Target, a bacterial SMI1/KNR4 family protein: MLGGFNPIKYGDLPIEKLYCDLVESFGELRNMVPFAYDDGGDSFLLSLKSDDSLGKVFIFLMDDKEIELVSDLFSEFIKELFS

Starting antibody Fv, numbered sequentially along each chain: VH: QVQLPESGPRLVKPSETLSLTCSVSGESIRRRFVRYTWIRQHPGKGLEWIGNIRDDGKTKYSPSLKTRLTISIDTSKNQFYLRLNSATAADTAVYYCARSAPFFVLGPFPVPKSVVWGQGTTVTVSS VL: DIVMTQSPLSLPVTPGEPASISCRSSQSLQDIFGANWLDWYLQKPGQSPQLLIYLASIRASGVPDRFSGSGSGTYFTLKISRVEAEDVGVYYCMQALQSPKTFGQGTKVEIK

This is the structural model for those sequences.
Amino acid sequence: MLGGFNPIKYGDLPIEKLYCDLVESFGELRNMVPFAYDDGGDSFLLSLKSDDSLGKVFIFLMDDKEIELVSDLFSEFIKELFS
Amino acid sequence: QVQLPESGPRLVKPSETLSLTCSVSGESIRRRFVRYTWIRQHPGKGLEWIGNIRDDGKTKYSPSLKTRLTISIDTSKNQFYLRLNSATAADTAVYYCARSAPFFVLGPFPVPKSVVWGQGTTVTVSS
Amino acid sequence: DIVMTQSPLSLPVTPGEPASISCRSSQSLQDIFGANWLDWYLQKPGQSPQLLIYLASIRASGVPDRFSGSGSGTYFTLKISRVEAEDVGVYYCMQALQSPKTFGQGTKVEIK
């Protein structure tokens, strides 16, 4: 598996390409990659860990210093934001 | 395009509750991870962040106002609200609502940060 | 609360000249991932504030390239390479790292 990528295809959406590009760019970096933010100071993280979390999206809650699961699949997260 | 008209009484008596409504048009208030914020500007002074609420109802409040402050959402009306109890003259200000959605900084499809502000509504607290 | 201190508070300018505004925070605005949570806003006369710069250095959509932001940690700078008449108003820095979000006092830029 390329950096733990779980390929899911949903029609013509470019979600899989965005995910692959992120993993390609940061596959050698930290186990959690901040790729997006909300205005509350919180960070959306893509897990590159070699465990059950691989490919899942989390949010790091800056004020609470906590991490919460947001989506089991990066593609579903992107789809939800732009729908 | 998203628009955020503020509404509510312009004059509030001391000790009463200051209540404002922000009506959201151009998008659903249920849109995930969007934050809706209240900010105020005191006469002849700068900006003060009051607090925000996310689509799921999670709030963050300014500590100086927290004991008097409630921010809430009504998804059926596509509105969010500011309630500030026990108003004093120090609460006289122009009140703004604002909206921000998640923004991307990595990848081939960046989504820039965009913050939409309402036009502001003046509230005076006076006997 | 993170205290934000702007300098100068009043900045008379001649059109075509550069301008620079500084912003200092009482503690670092850098998060554990290395991002600096400093935004710049402009409030033109009679208008609501508008976002100019976010994450210290990224221009918001539609903001002319004569505006640039720089800095990290506790010290940040907004520069206007050549001031235009439409750039008058009050400039605010804001830290977006933690609640409560806090603003600087504002810098009034006006034509002298």
């Amino acid at each position: 598996m390329l950096g733990g990528f779980n390929p899911i295809k949903y029609g013509d959406l470019p979600i899989e390409k965005l995910y692959c590009d992120l993993v390609e760019s940061f596959g050698e970096l930290r186990n959690m990659v901040p790729f997006a933010y909300d205005d509350g100071g919180d960070s959306f993280l893509l897990s590159l860990k070699s465990d059950d979390s691989l490919g899942k999206v989390f949010i790091f809650l800056m004020d609470d210093k906590e991490i919460e699961l947001v989506s089991d699949l990066f593609s579903e997260f992107i789809k939800e934001l732009f729908s | 395009q998203v628009q955020l008209p503020e509404s509510g009484p312009r004059l509030v008596k001391p000790s009463e509750t200051l209540s404002l409504t922000c009506s959201v048009s151009g998008e659903s208030i249920r849109r995930r991870f969007v934050r809706y914020t209240w900010i105020r500007q005191h006469p002849g002074k700068g900006l003060e962040w009051i607090g925000n609420i996310r689509d799921d109802g999670k709030t963050k409040y300014s500590p100086s106002l927290k004991t008097r402050l409630t921010i809430s959402i009504d998804t059926s009306k596509n509105q969010f609200y500011l309630r500030l109890n026990s108003a004093t003259a120090a609460d006289t200000a122009v009140y703004y609502c604002a909206r921000s959605a998640p923004f991307f900084v990595l990848g081939p499809f960046p989504v820039p940060k965009s913050v939409v502000w309402g036009q502001g509504t003046t509230v005076t607290v006076s006997s | 609360d993170i205290v934000m201190t702007q300098s100068p508070l009043s900045l008379p300018v001649t059109p075509g000249e550069p301008a620079s505004i500084s912003c200092r925070s009482s503690q670092s605005l850098q998060d554990i991932f290395g991002a600096n949570w400093l935004d710049w806003y402009l409030q033109k006369p009679g208008q609501s504030p508008q976002l100019l710069i976010y994450l210290a250095s990224i221009r918001a959509s539609g903001v002319p390239d004569r505006f640039s932001g720089s800095g990290s940690g506790t010290y940040f700078t907004l520069k206007i390479s050549r001031v235009e008449a439409e750039d008058v108003g009050v400039y605010y820095c804001m830290q977006a790292l933690q609640s409560p979000k806090t603003f600087g006092q504002g810098t009034k830029v006006e034509i002298k």

The site combines a hydrophobic patch around the target's Leu81 and Phe82, a strand carrying Phe35 and Tyr37, and an acidic stretch including Asp38, Asp39 and Asp42. Every structure and outcome here is computed, with no assay behind it. Each variant is compared with the parent, the best design so far.

## Variant 1: CDR-H3 and CDR-L1

Q: How does predicted affinity change with isoleucine in place of heavy-chain Phe104, and phenylalanine in place of both heavy-chain Leu106 and light-chain Trp37?

A: The variant outperforms the parent and replaces it. The pose shifts: Ile104 covers less of the hydrophobic patch, Phe106 gains a backbone hydrogen bond to target Phe35, and Phe37 stays against target Tyr37 and Gly41. No single substitution can take the credit.

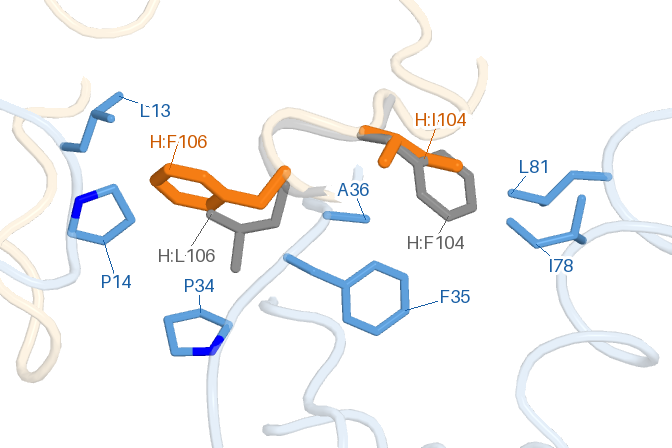
Heavy-chain Ile104 and Phe106 near target Phe35, Ala36 and Leu81, with old side chains gray, new ones orange and the target blue. The close-ups each come from a single predicted structure, whose polar contacts are dashed; the text follows the consensus of the predictions, so the two can differ.

## Variant 2: heavy-chain 111

Q: Which ranks higher, lysine in place of heavy-chain Val111 or the parent?

A: The variant is predicted to bind more strongly and is carried forward. Valine touches target Phe82, while lysine also reaches Leu81. Its long hydrocarbon stem probably supplies the extra packing.

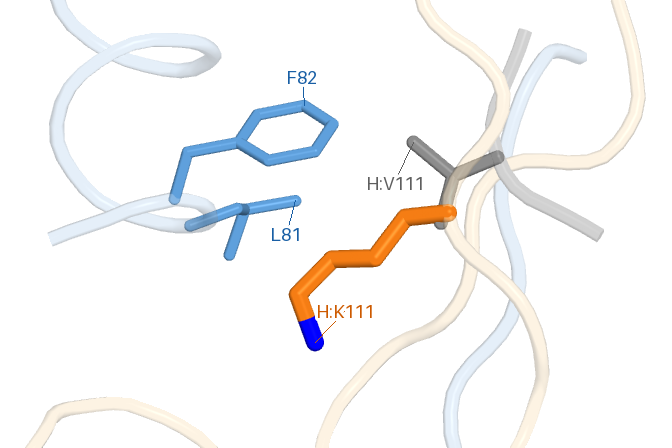
Lysine in place of heavy-chain Val111, with target Leu81 and Phe82.

## Variant 3: heavy-chain 35

Q: Does threonine in place of heavy-chain Arg35 make a better or worse binder?

A: Neither; predicted binding is comparable, so the parent stays. Threonine trades salt bridges with target Asp38 and Asp42 for contact with Asp39, suggesting those bridges are dispensable here.

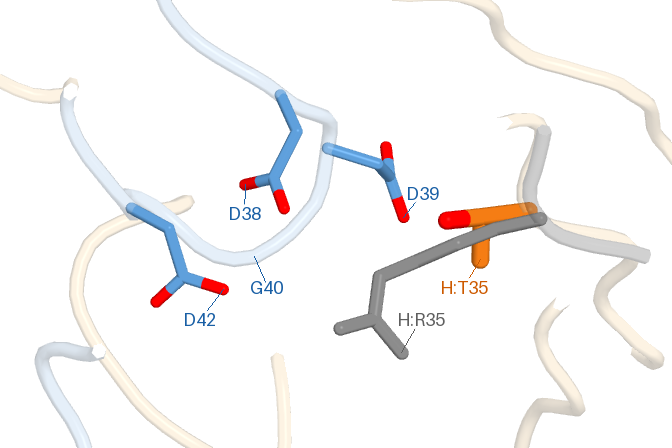
Threonine in place of heavy-chain Arg35, with target Asp38, Asp39 and Asp42.

## Variant 4: heavy-chain 100

Q: Is aspartate in place of heavy-chain Ser100 worth trying?

A: Probably not; predicted binding falls sharply. Serine hydrogen-bonds to target Asp39. Aspartate loses that bond and puts negative charge beside negative charge, a likely source of repulsion.

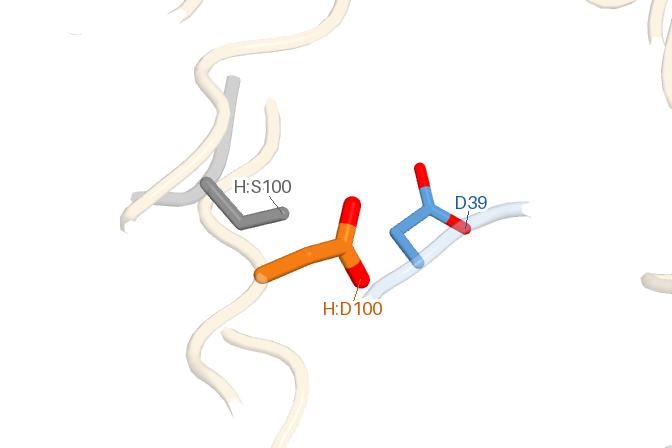
Aspartate in place of heavy-chain Ser100, with target Asp39.

## Variant 5: CDR-H3 and CDR-L1

Q: Would binding strengthen with phenylalanine in place of heavy-chain Lys111, histidine in place of heavy-chain Lys113 and threonine in place of light-chain Ile32?

A: No, it is predicted to weaken. Phe111 exchanges target Leu81 for Leu13, His113 loses the salt bridge to target Asp39, and Thr32 lets go of target Leu22 and Phe60. Any of these could contribute.

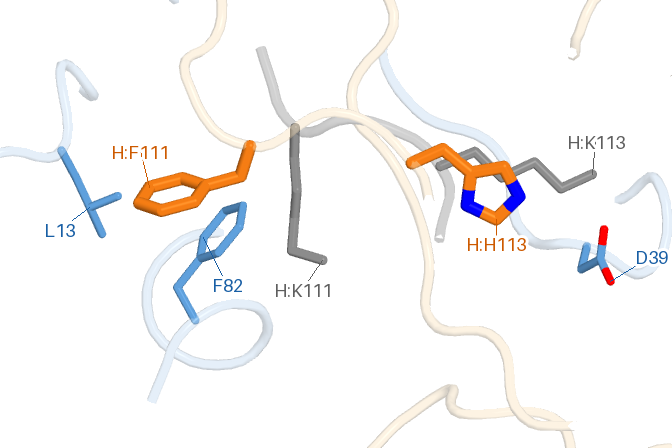
Heavy-chain Phe111 and His113, with target Leu13, Asp39 and Phe82.

## Variant 6: heavy-chain 54

Q: How does leucine in place of heavy-chain Arg54 compare?

A: It beats the parent in predicted affinity and takes over. Arginine only grazes target Ile59, and leucine makes no lasting contact. The benefit may be indirect, as heavy-chain Arg35 and Phe103 now lean on target Asp39 and Asp38, respectively.

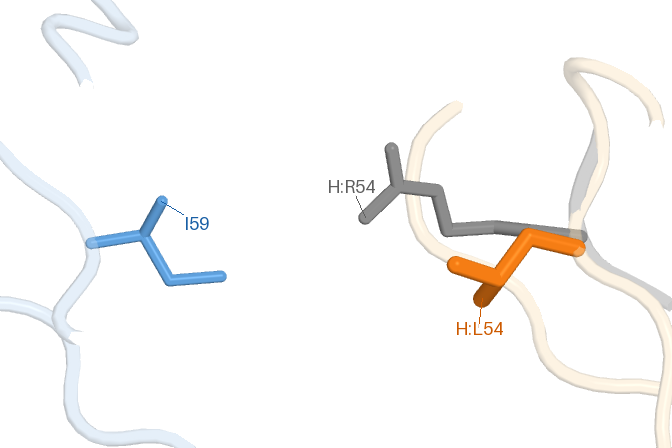
Leucine in place of heavy-chain Arg54, with target Ile59.

## Variant 7: light-chain 31

Q: Which binds more strongly, tyrosine in place of light-chain Asp31 or the parent?

A: The parent, by prediction. Aspartate hydrogen-bonds to target Ser43, whereas the bulkier tyrosine rests against Met62. That packing apparently fails to repay the lost bond.

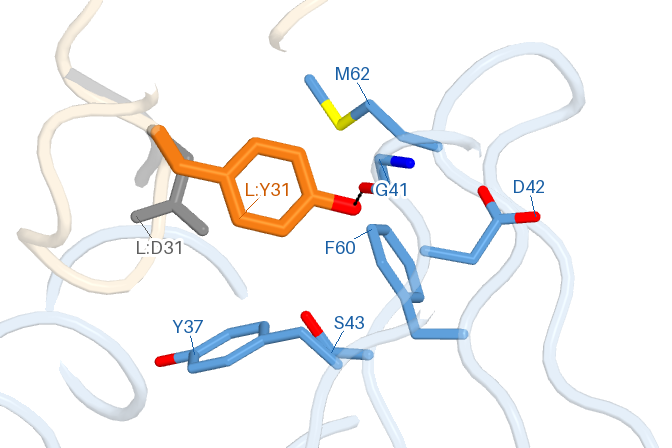
Tyrosine in place of light-chain Asp31, with target Ser43 and Met62.

## Variant 8: CDR-H3 and CDR-L1

Q: Is the binder better or worse with isoleucine in place of heavy-chain Phe106, glutamate in place of heavy-chain Lys111 and methionine in place of light-chain Phe37?

A: It is predicted to be much worse. Ile106 keeps its backbone bond to target Phe35, Glu111 still touches target Phe82, and Met37 holds target Tyr37 but loses Gly41. Adding negative charge near an acidic target may hurt, but these contacts hardly explain so large a drop.

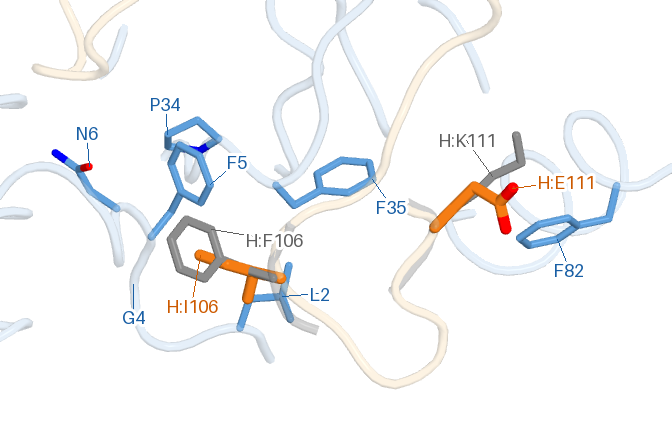
Heavy-chain Ile106 and Glu111, with target Phe5, Phe35 and Phe82.

## Variant 9: CDR-H1, CDR-H3 and CDR-L1

Q: Is it worth putting asparagine in place of heavy-chain Arg35, isoleucine in place of heavy-chain Phe106 and tyrosine in place of light-chain Ile32?

A: Probably not; binding is expected to fall. The pose moves, Asn35 lacks arginine's salt bridges, Ile106 loses the backbone bond to target Phe35, and Tyr32 swaps target Phe26 and Leu29 for Phe60. Since threonine is tolerated at heavy-chain 35, the missing bridges alone seem an unlikely cause.

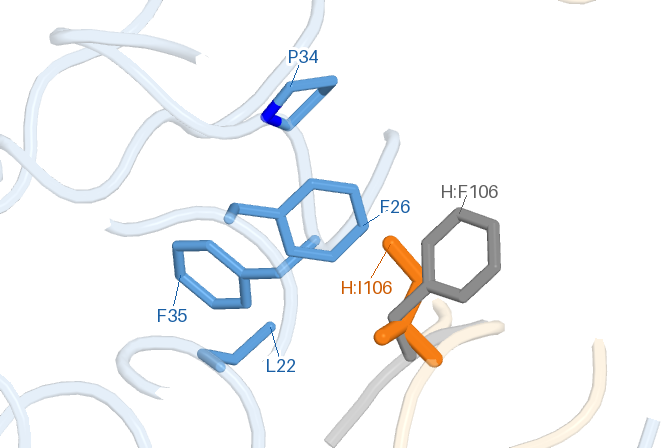
Isoleucine in place of heavy-chain Phe106, with target Leu22, Phe26 and Phe35.

## Variant 10: CDR-H3, CDR-L1 and CDR-L3

Q: Would binding improve with leucine in place of both heavy-chain Phe103 and light-chain Ala96, and glutamate in place of light-chain Phe37?

A: No, a large loss is predicted. In a shifted pose, Leu103 keeps target Tyr37 but loses Asp38, and Leu96 gives up a backbone bond to target Gly41. Glu37 all but leaves target Tyr37 and Gly41. Losing aromatic packing while adding negative charge is plausibly costly, though the effects cannot be separated.

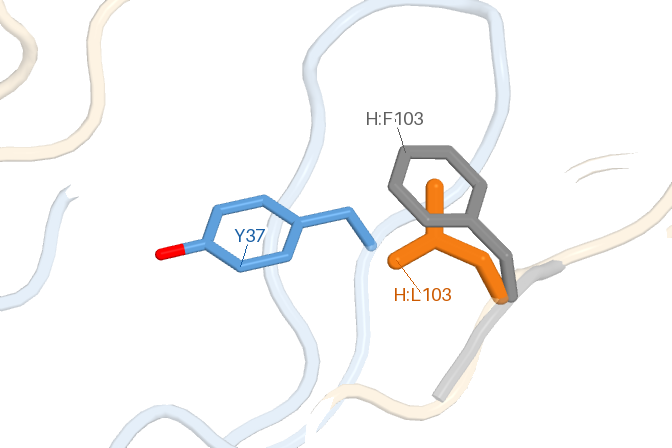
Leucine in place of heavy-chain Phe103, with target Tyr37.

## Variant 11: heavy-chain 109

Q: How does leucine in place of heavy-chain Phe109 compare?

A: It closely matches the parent in predicted affinity and is not kept. Leucine retains target Phe82 but loses Ile78, so a smaller hydrophobic side chain seems sufficient.

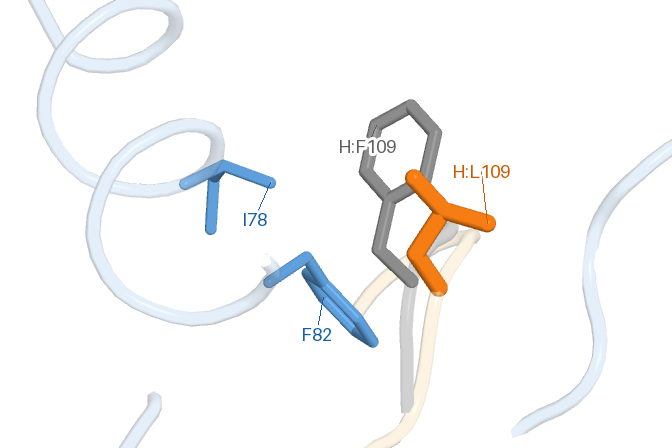
Leucine in place of heavy-chain Phe109, with target Ile78 and Phe82.

## Variant 12: light-chain 39

Q: Which ranks higher, glutamate in place of light-chain Asp39 or the parent?

A: The parent is predicted to bind more strongly. Both acids sit near the target's own Asp39. The longer one may worsen repulsion or crowding, and heavy-chain Phe103 loses contact with target Asp38.

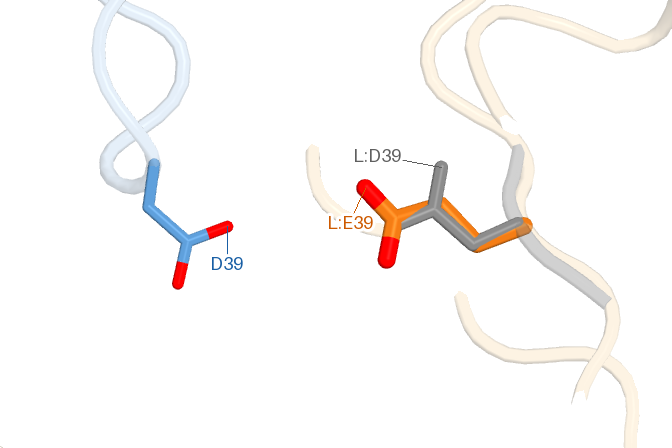
Glutamate in place of light-chain Asp39, with target Asp39.

## Variant 13: heavy-chain 105

Q: Does proline in place of heavy-chain Val105 make a better or worse binder?

A: A better one by prediction, and it becomes the parent. Proline still rests on target Tyr37, but the backbone bonds from heavy-chain 105 and 106 to target Phe35 disappear. The contacts do not explain the gain; proline may stiffen the loop in a useful shape.

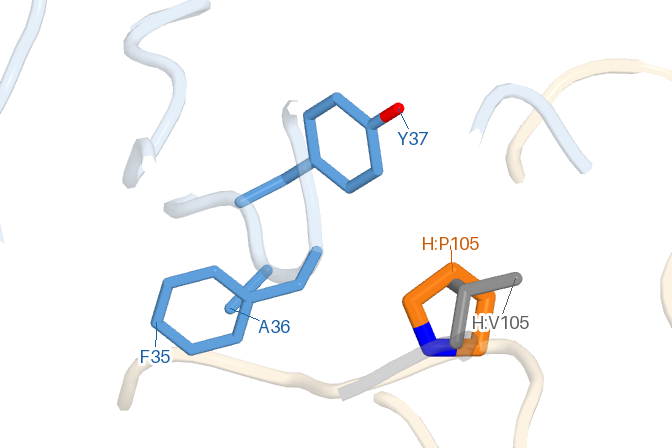
Proline in place of heavy-chain Val105, with target Phe35, Ala36 and Tyr37.

## Variant 14: CDR-H3, CDR-L1 and CDR-L2

Q: Is it worth putting aspartate in place of heavy-chain Val115, phenylalanine in place of light-chain Gly34 and methionine in place of light-chain Leu55?

A: Probably not; predicted binding declines. Phe34 finds new contacts with target Ile15 and Leu18, and Met55 keeps target Tyr37. Asp115, however, brings negative charge near target Asp39, which may outweigh the added packing.

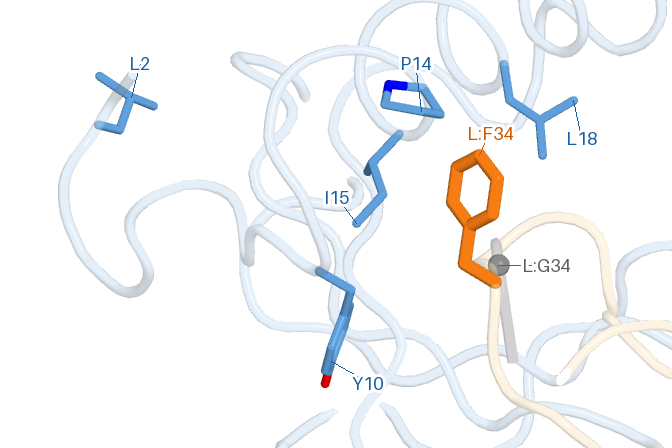
Phenylalanine in place of light-chain Gly34, with target Ile15 and Leu18.

## Variant 15: CDR-H3 and CDR-L1

Q: Would binding strengthen with tyrosine in place of heavy-chain Phe109, proline in place of light-chain Ile32 and glutamine in place of light-chain Asn36?

A: No, it is expected to stay about the same, and the parent remains. Tyr109 reaches target Phe5 and Pro14, while Pro32 keeps target Phe60 but loses Leu22 and Phe26. Light-chain 36 stays clear of the target. Gains and losses may cancel.

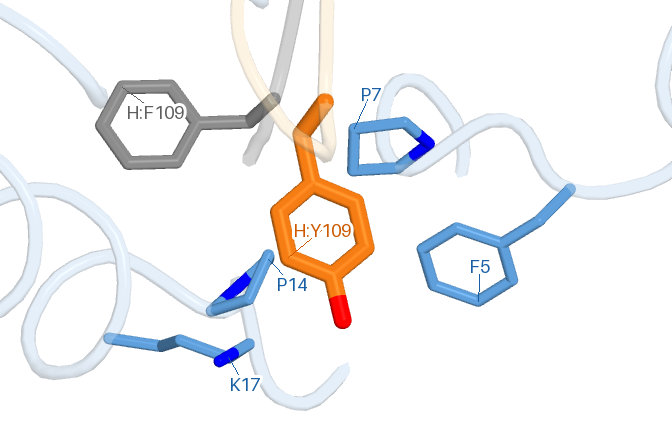
Tyrosine in place of heavy-chain Phe109, with target Phe5 and Pro14.

## Variant 16: CDR-H3 and CDR-L1

Q: How does the binder fare with proline in place of heavy-chain Gly107, glutamine in place of heavy-chain Pro110 and asparagine in place of light-chain Asp31?

A: It surpasses the parent in predicted affinity and is kept. Asn31 preserves the hydrogen bond to target Ser43 while shedding a charge, and the other two positions have little or no target contact. Loop shape or reduced repulsion could matter, but the contacts offer no clear explanation.

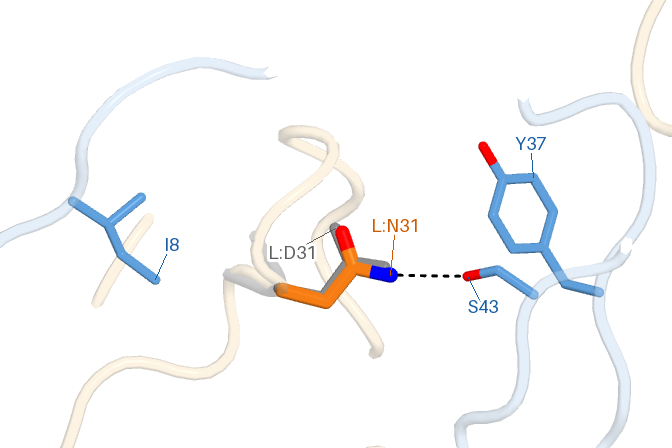
Asparagine in place of light-chain Asp31, with target Tyr37 and Ser43.

## What this target wants

The best design combines variants 1, 2, 6, 13 and 16: VH: QVQLPESGPRLVKPSETLSLTCSVSGESIRRRFVRYTWIRQHPGKGLEWIGNILDDGKTKYSPSLKTRLTISIDTSKNQFYLRLNSATAADTAVYYCARSAPFIPFPPFQKPKSVVWGQGTTVTVSS VL: DIVMTQSPLSLPVTPGEPASISCRSSQSLQNIFGANFLDWYLQKPGQSPQLLIYLASIRASGVPDRFSGSGSGTYFTLKISRVEAEDVGVYYCMQALQSPKTFGQGTKVEIK

It is predicted to bind far better than the start, with a confidently modelled interface.

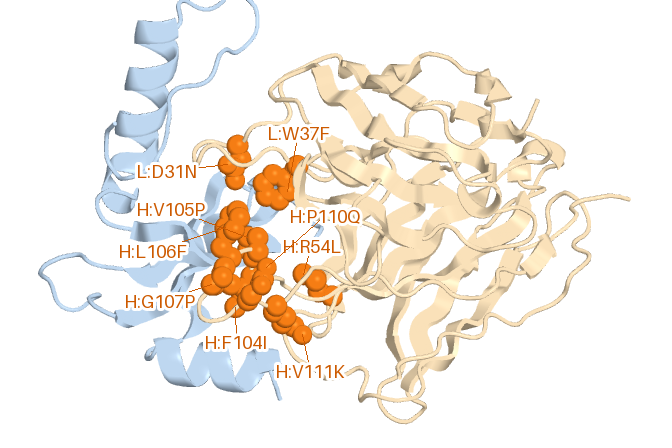
The final complex, target pale blue and binder pale orange, with side chains that differ from the start as orange spheres.

The predictions favor surrounding target Tyr37 with nonpolar side chains: aromatics at heavy-chain 103 and light-chain 37, and proline at heavy-chain 105. Heavy-chain Ile104 and the long Lys111 cover the Leu81 and Phe82 patch, where heavy-chain 109 accepts phenylalanine or leucine. Heavy-chain Phe33 and light-chain Ile32 and Phe33 supply further hydrophobic packing, though the two phenylalanines are never varied.

Near target Asp39, the models favor a small neutral residue at heavy-chain 100 and retain a positive one at 113. Target Ser43 appears to suit a compact hydrogen-bonding partner at light-chain 31. Away from direct contact, leucine is favored over arginine at heavy-chain 54.

Above all, the predictions argue against adding or lengthening acidic side chains beside target Asp39, and against bulky tyrosine at light-chain 31.